# Designing a nanobody against an ABM domain-containing protein

The target is an ABM domain-containing protein from Alphaproteobacteria: MAIMMISDVAGQSVEGYERVLETVQPHYADAQGFLMHSAHATEGGWRIVEVWESREDAGRFFAQHVAPNLPKGIQPKARFESLHTLVRR

The starting nanobody, numbered sequentially along its chain: QVQLQESGGGLVQSGGSLRLSCAASRNISSNMVMGWYRQAPGNQRELVASIILGFLIDYVDSVKGRFTISRDIAENTVYLQMNSLNPEDTAVYYCKGTHFIGRGSENYWGKGTQVTVSS

Every structure and binding effect described here is a computational prediction, not a measurement.

1. True or false: changing the nanobody's asparagine 31 to aspartate strengthens binding. False; predicted binding is essentially unchanged. The substitution puts a negative charge in CDR1, the first binding loop, but the nanobody has no reliable placement on the target either way. The starting sequence remains the working design.

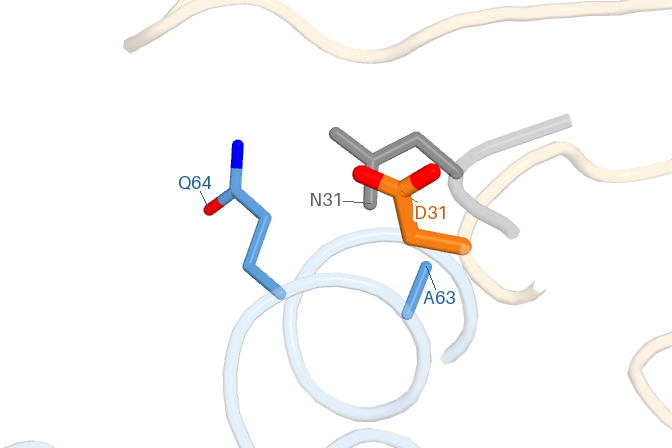
Asparagine 31 to aspartate near target Ala63 and Gln64, with the old side chain gray, the new one orange and target residues blue. Here and below, any dashes link polar atoms that lie close in one sampled model; the description keeps to bonds found in a majority of the models.

2. Would phenylalanine 55 to tyrosine, with leucine 56 to isoleucine, be a gain or a loss for binding? A predicted gain, and this candidate becomes the working design. CDR2 now has a defined place. Tyr55 rests against the target's Phe62, Leu70, Gln75 and Pro76 and makes a backbone hydrogen bond with Ala78, while Ile56 meets Met5, Phe62, Ala78 and Phe80. This largely nonpolar patch plausibly suits both side chains, though neither can be credited alone.

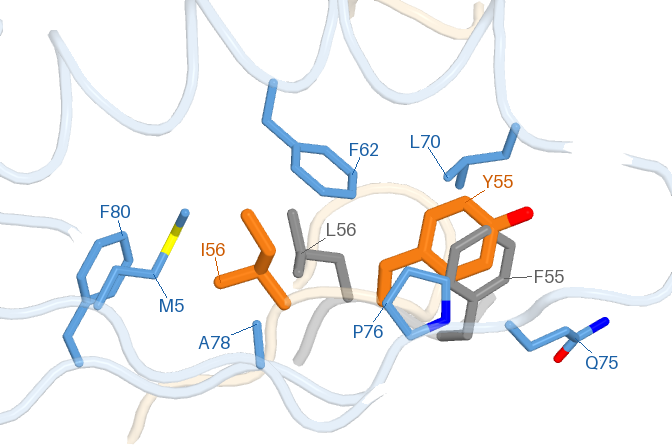
Phenylalanine 55 to tyrosine and leucine 56 to isoleucine, with target Met5, Phe62, Leu70, Gln75, Pro76, Ala78 and Phe80.

3. Is the interaction likely to be reinforced by serine 105 to leucine in CDR3? No, likely undermined, so Ser105 stays. The serine only grazes the target's Arg60, yet with leucine the nanobody's placement becomes uncertain. A larger, greasy side chain may be a poor neighbor for that charged residue.

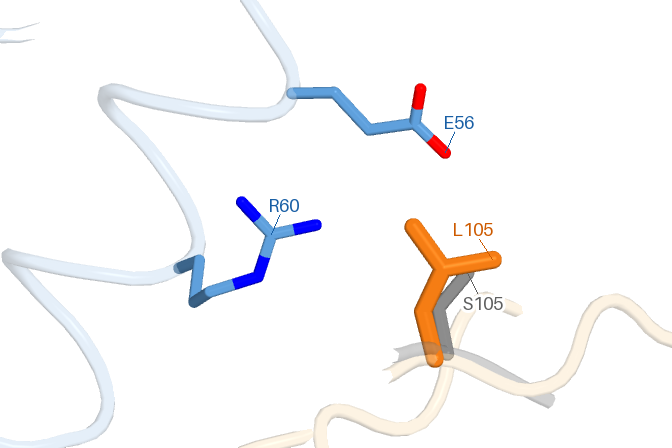
Serine 105 to leucine, with target Glu56 and Arg60.

4. True or false: isoleucine 57 to phenylalanine in CDR2 strengthens binding. False; computed binding is about the same, and Ile57 stays. Both residues hydrogen-bond to the target's Ala78 backbone to backbone. That bond needs no particular side chain, and the ring finds no new contact.

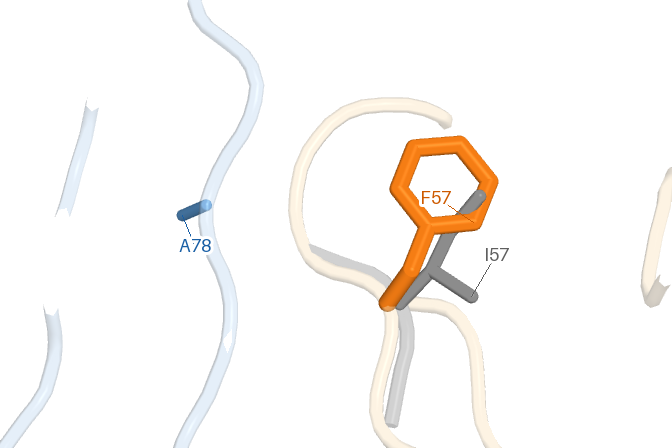
Isoleucine 57 to phenylalanine, with target Ala78.

5. Would valine 33 to glutamate in CDR1 be a gain or a loss? A gain in the model, and it joins the working design. Val33 has no lasting contact, whereas the longer, negatively charged glutamate forms a salt bridge with the target's Arg55. The nanobody's Ser50 also gains a hydrogen bond to that arginine, and its Phe100 settles against target Ala63. Reaching the target from a previously idle position probably helps.

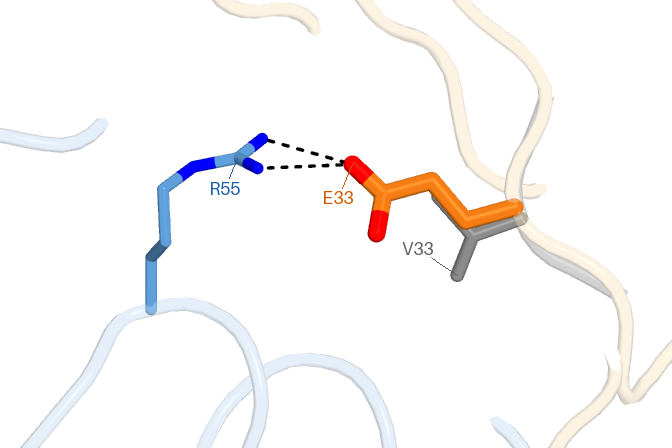
Valine 33 to glutamate, with target Arg55.

6. Is the interaction likely to be reinforced by isoleucine 52 to valine in CDR2? Yes, likely reinforced, and Val52 is carried forward. Isoleucine presses against the target's Gly59, while valine, one carbon smaller, only brushes Gly59 and Ala63. Lighter contact does not itself explain the gain, but less bulk may let the loop sit more comfortably against this helix.

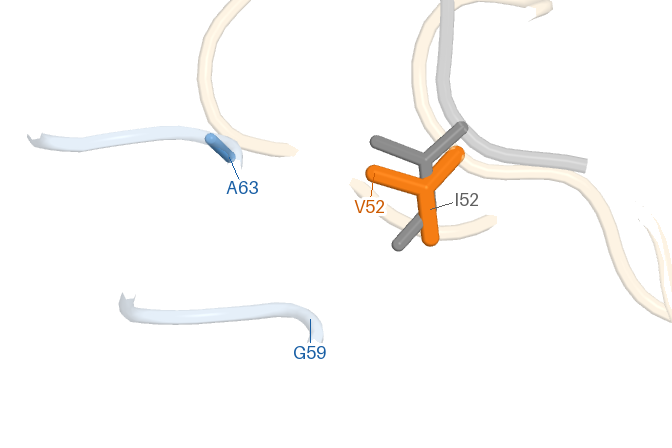
Isoleucine 52 to valine, with target Gly59 and Ala63.

7. True or false: aspartate 58 to serine, with arginine 103 to threonine, strengthens binding. False; predicted binding gets much weaker, and both are dropped. In CDR2, Asp58 lies against the target's Arg55 and Phe80 and forms a salt bridge with the arginine. In CDR3, Arg103 hydrogen-bonds to the backbone of target Asp30. The neutral replacements leave no dependable binding arrangement, and either lost interaction could be responsible.

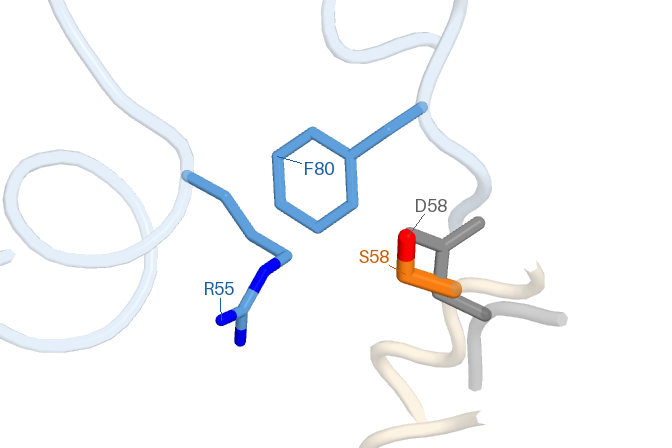
Aspartate 58 to serine, with target Arg55 and Phe80.

8. Would isoleucine 57 to threonine be a gain or a loss? A predicted loss, so the working design is unchanged. The backbone hydrogen bond to the target's Ala78 survives, so the contacts do not explain the result. Since phenylalanine is tolerated here, the position may prefer a hydrophobic side chain.

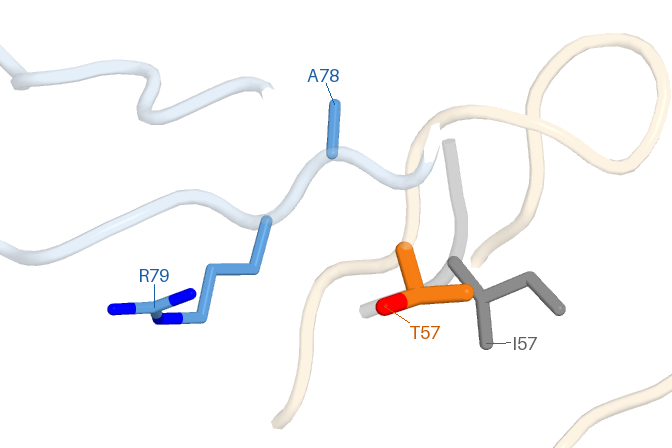
Isoleucine 57 to threonine, with target Ala78 and Arg79.

9. Is the interaction likely to be reinforced by phenylalanine 100 to tryptophan, with glycine 102 to leucine? No, likely undermined badly, and neither is kept. In CDR3, Phe100 lies across the target's Gly59, Arg60 and Ala63, and the backbone of Gly102 hydrogen-bonds to Gln64. The candidate has no trustworthy placement. Both substitutions add bulk, and either could crowd the loop against the helix.

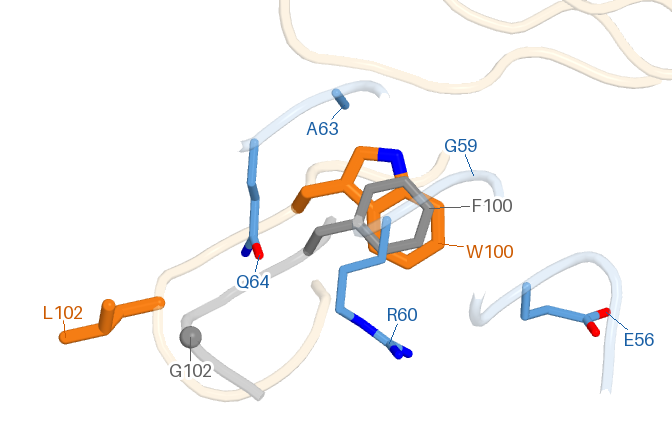
Phenylalanine 100 to tryptophan and glycine 102 to leucine, with target Glu56, Gly59, Arg60, Ala63 and Gln64.

10. True or false: tyrosine 55 to arginine strengthens binding. False; modelled binding gets far weaker, and Tyr55 stays. Its ring nestles among the target's Phe62, Ala67, Leu70, Gln75 and Pro76, whereas with arginine the model cannot settle on a complex. A flexible, charged side chain probably fits poorly in these mostly nonpolar surroundings.

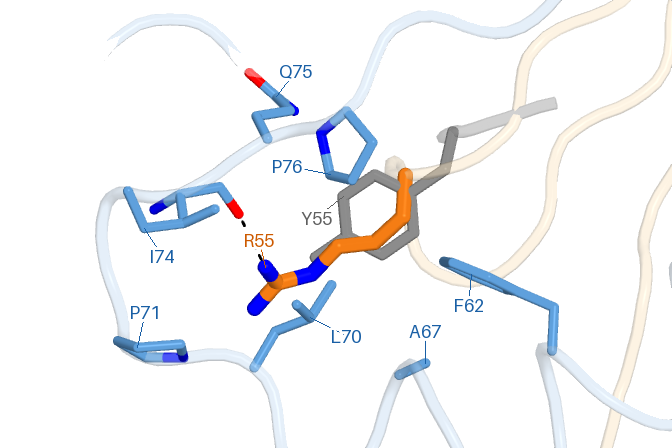
Tyrosine 55 to arginine, with target Phe62, Ala67, Leu70, Gln75 and Pro76.

11. Would methionine 32 to aspartate in CDR1 be a gain or a loss? A computed gain, and Asp32 enters the working design. Neither residue touches the target consistently, so the effect is probably indirect. CDR2 rearranges: Val52 now sits against the target's Phe62 and Ala63, and Leu53 moves from Ala63 to Ala67. Meanwhile, Tyr55 loses its backbone bond to target Ala78, and Ile56 leaves Met5.

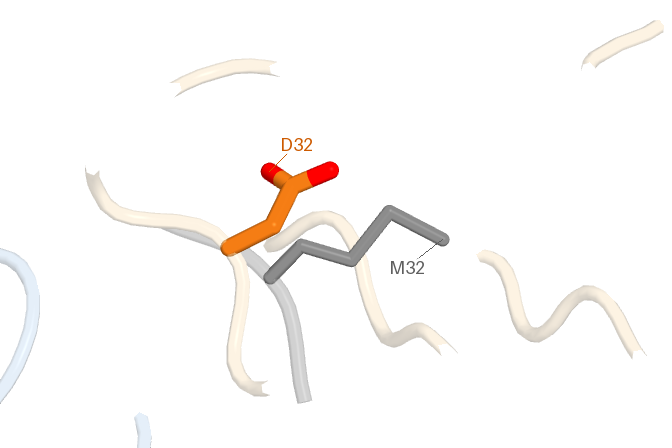
Methionine 32 to aspartate, with no target residue close enough to draw.

12. Is the interaction likely to be reinforced by isoleucine 57 to threonine in this new setting? No, likely undermined severely, so Ile57 remains. The isoleucine now rests on the target's Phe62, and threonine leaves the nanobody without a reliable position. Giving up a hydrophobic contact may be why the same substitution costs more than before.

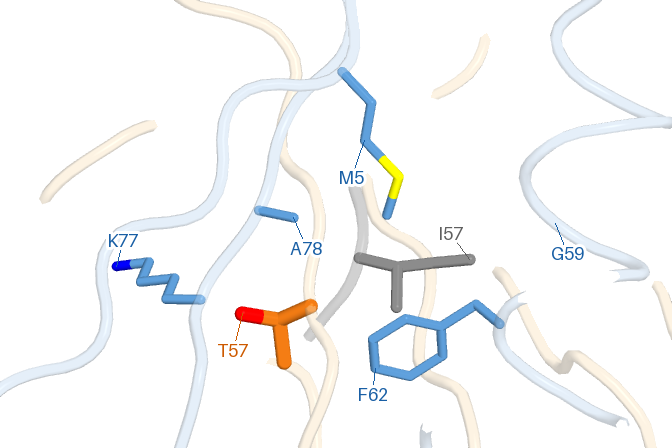
Isoleucine 57 to threonine, laid onto the earlier design's pose, with target Met5, Gly59, Phe62, Lys77 and Ala78.

13. True or false: isoleucine 101 to valine in CDR3 strengthens binding. False; predicted binding hardly moves, and Ile101 is retained. Neither side chain makes sustained contact with the target, so trimming a carbon presumably matters little.

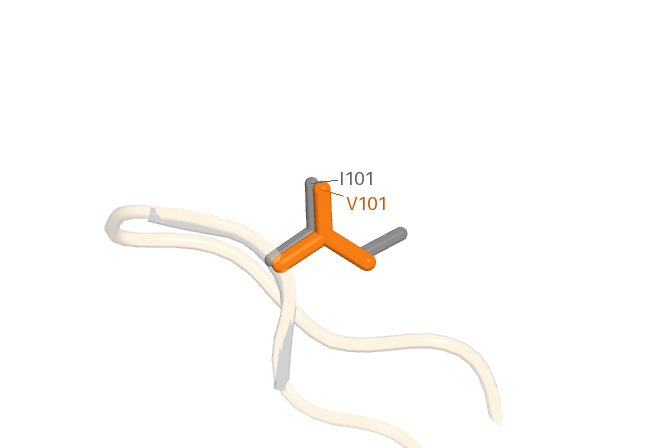
Isoleucine 101 to valine, with no target residue within drawing range.

14. Would glycine 54 to arginine in CDR2 be a gain or a loss? Neither one, in the prediction, and Gly54 stays. Its backbone hydrogen bond to the target's Gln75 gives way to a glancing contact. Nanobody Leu53, Tyr55 and Ile56 regain their earlier contacts with Ala63, Ala78 and Met5, while Val52 loses its hold on Phe62 and Ala63, and Leu53 leaves Ala67. These exchanges seem to cancel out.

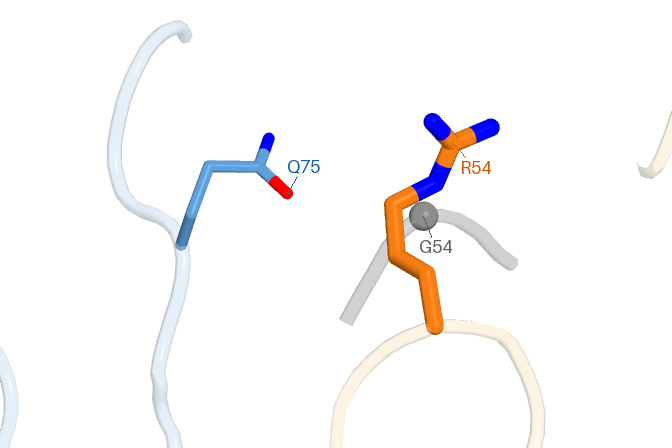
Glycine 54 to arginine, with target Gln75.

15. Is the interaction likely to be reinforced by serine 50 to isoleucine, with glycine 54 to arginine? No, likely undermined greatly, and the pair is discarded. Arg54 again just skims the target's Gln75, and CDR2 shifts much as before. Because that substitution alone is neutral, suspicion falls on Ile50. It touches the target's Arg55 but cannot make serine's hydrogen bond, and puts nonpolar bulk beside a charge.

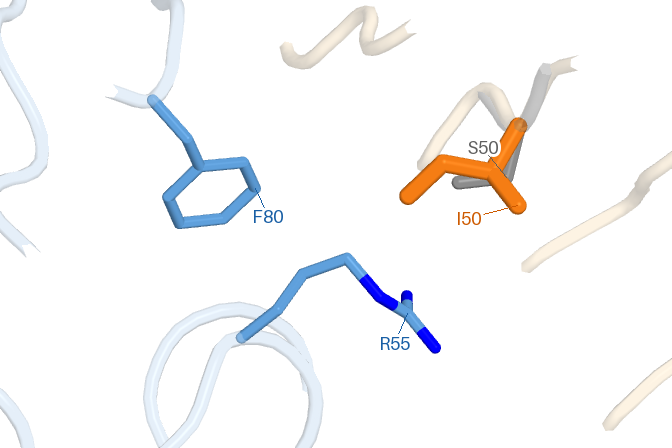
Serine 50 to isoleucine, with the old binder laid onto the new pose, beside target Arg55 and Phe80.

16. True or false: glycine 54 to proline strengthens binding. False; computed binding gets much weaker, so glycine remains. Proline contacts the target's Ala67 and Leu70, but the hydrogen bond to Gln75 disappears. Nanobody Tyr55 also loses Ala67, Ile57 loses Phe62, and Asp58 loses a hydrogen bond to the Phe80 backbone. Arginine gives up the Gln75 bond without penalty, so the likelier problem is proline's rigid ring distorting the loop.

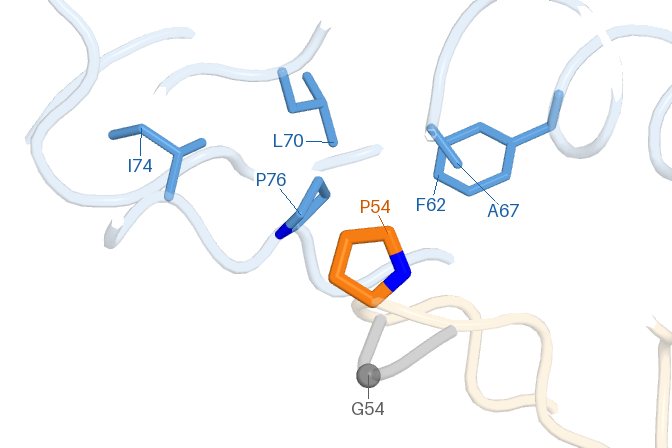
Glycine 54 to proline, with target Phe62, Ala67, Leu70, Ile74 and Pro76.

17. Would tyrosine 55 to tryptophan, with tyrosine 59 to lysine, be a gain or a loss? A large predicted loss, and neither is adopted. Trp55 keeps most of tyrosine's neighbors, trades the target's Gln75 for Ile74 and hydrogen-bonds to the Ala67 backbone. Further along CDR2, Tyr59 lies against target Lys77 and Arg79, whereas Lys59 scarcely reaches Ala78. Nanobody Ile56 and Asp58 both lose backbone bonds to Ala78. The bigger ring may displace the loop, or the lysine may be repelled by its positive neighbors; this candidate cannot separate the two.

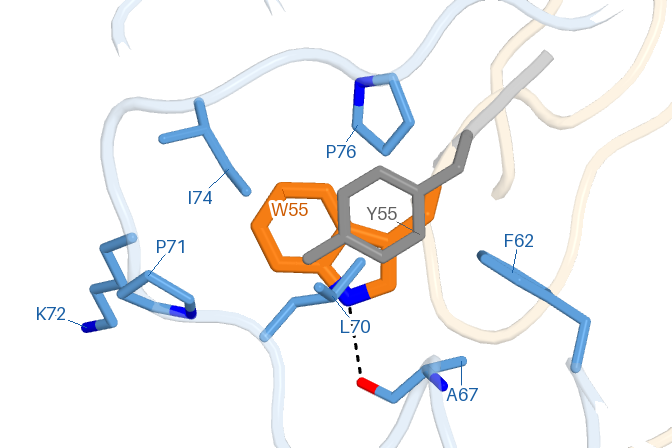
Tyrosine 55 to tryptophan, with target Phe62, Ala67, Leu70, Ile74 and Pro76.

18. Is the interaction likely to be reinforced by glutamate 33 to tyrosine, with isoleucine 56 to tryptophan? Yes, likely reinforced greatly, and both are kept. Position 33 gives up its salt bridge with the target's Arg55 to lie against Gly59 and Arg60. Ile56 touches Lys77 and bonds to the Ala78 backbone, whereas Trp56 spreads across Met5, Phe62, Pro76, Ala78 and Phe80. The nanobody shifts, bringing framework Leu47 onto target Arg55 and Glu56. Its Tyr55 leaves Phe62 and Ala67 for Lys77, and Ser50 loses its bond to Arg55. Broad aromatic packing probably outweighs these losses, though each substitution's share is unknown.

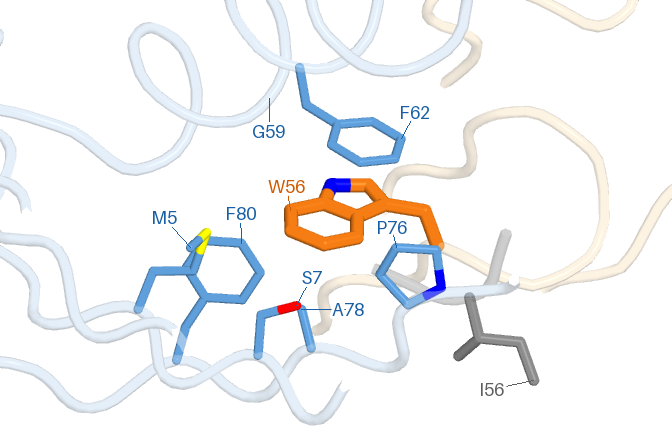
Isoleucine 56 to tryptophan, with target Met5, Phe62, Pro76, Ala78 and Phe80.

That candidate is the best overall, with a confidently modelled interface and far better predicted binding than the start. It carries Asp32, Tyr33, Val52, Tyr55 and Trp56: QVQLQESGGGLVQSGGSLRLSCAASRNISSNDYMGWYRQAPGNQRELVASIVLGYWIDYVDSVKGRFTISRDIAENTVYLQMNSLNPEDTAVYYCKGTHFIGRGSENYWGKGTQVTVSS

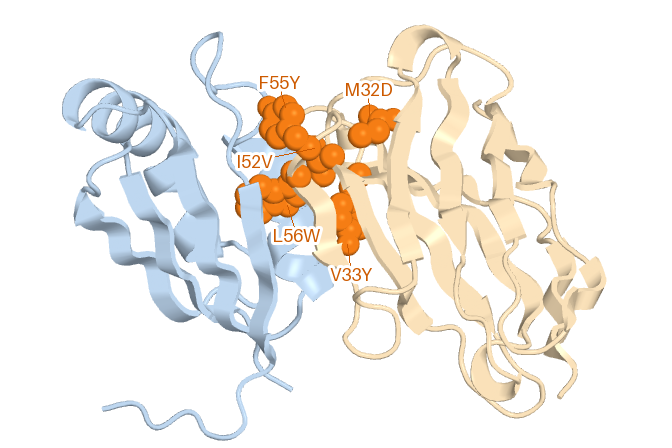
The final complex, with the target pale blue, the nanobody pale orange and side chains that differ from the start as orange spheres.

So what does this target want? The predictions favor a CDR2 that covers its hydrophobic patch, with tryptophan at nanobody position 56 against the target's Met5, Phe62 and Phe80, and tyrosine at 55 along Gln75, Pro76 and Lys77. Along the target's helix from Gly59 to Gln64, they favor a compact Val52, aromatic Tyr33 and Phe100, and small residues at 102 and 105 that hydrogen-bond to Gln64 and Arg60. The target's Arg55 is the other anchor, paired with a negative charge at nanobody position 58 and flanked by framework Leu47 and Val60. Aspartate at 32 is favored without direct contact.

The predictions discourage arginine at nanobody position 55, proline at 54, threonine at 57, leucine at 105 and probably isoleucine at 50. They also disfavor three paired changes: enlarging 100 and 102, removing the charges at 58 and 103, and combining tryptophan at 55 with lysine at 59. All of these were tested before the final shift in pose, so they may not carry over exactly.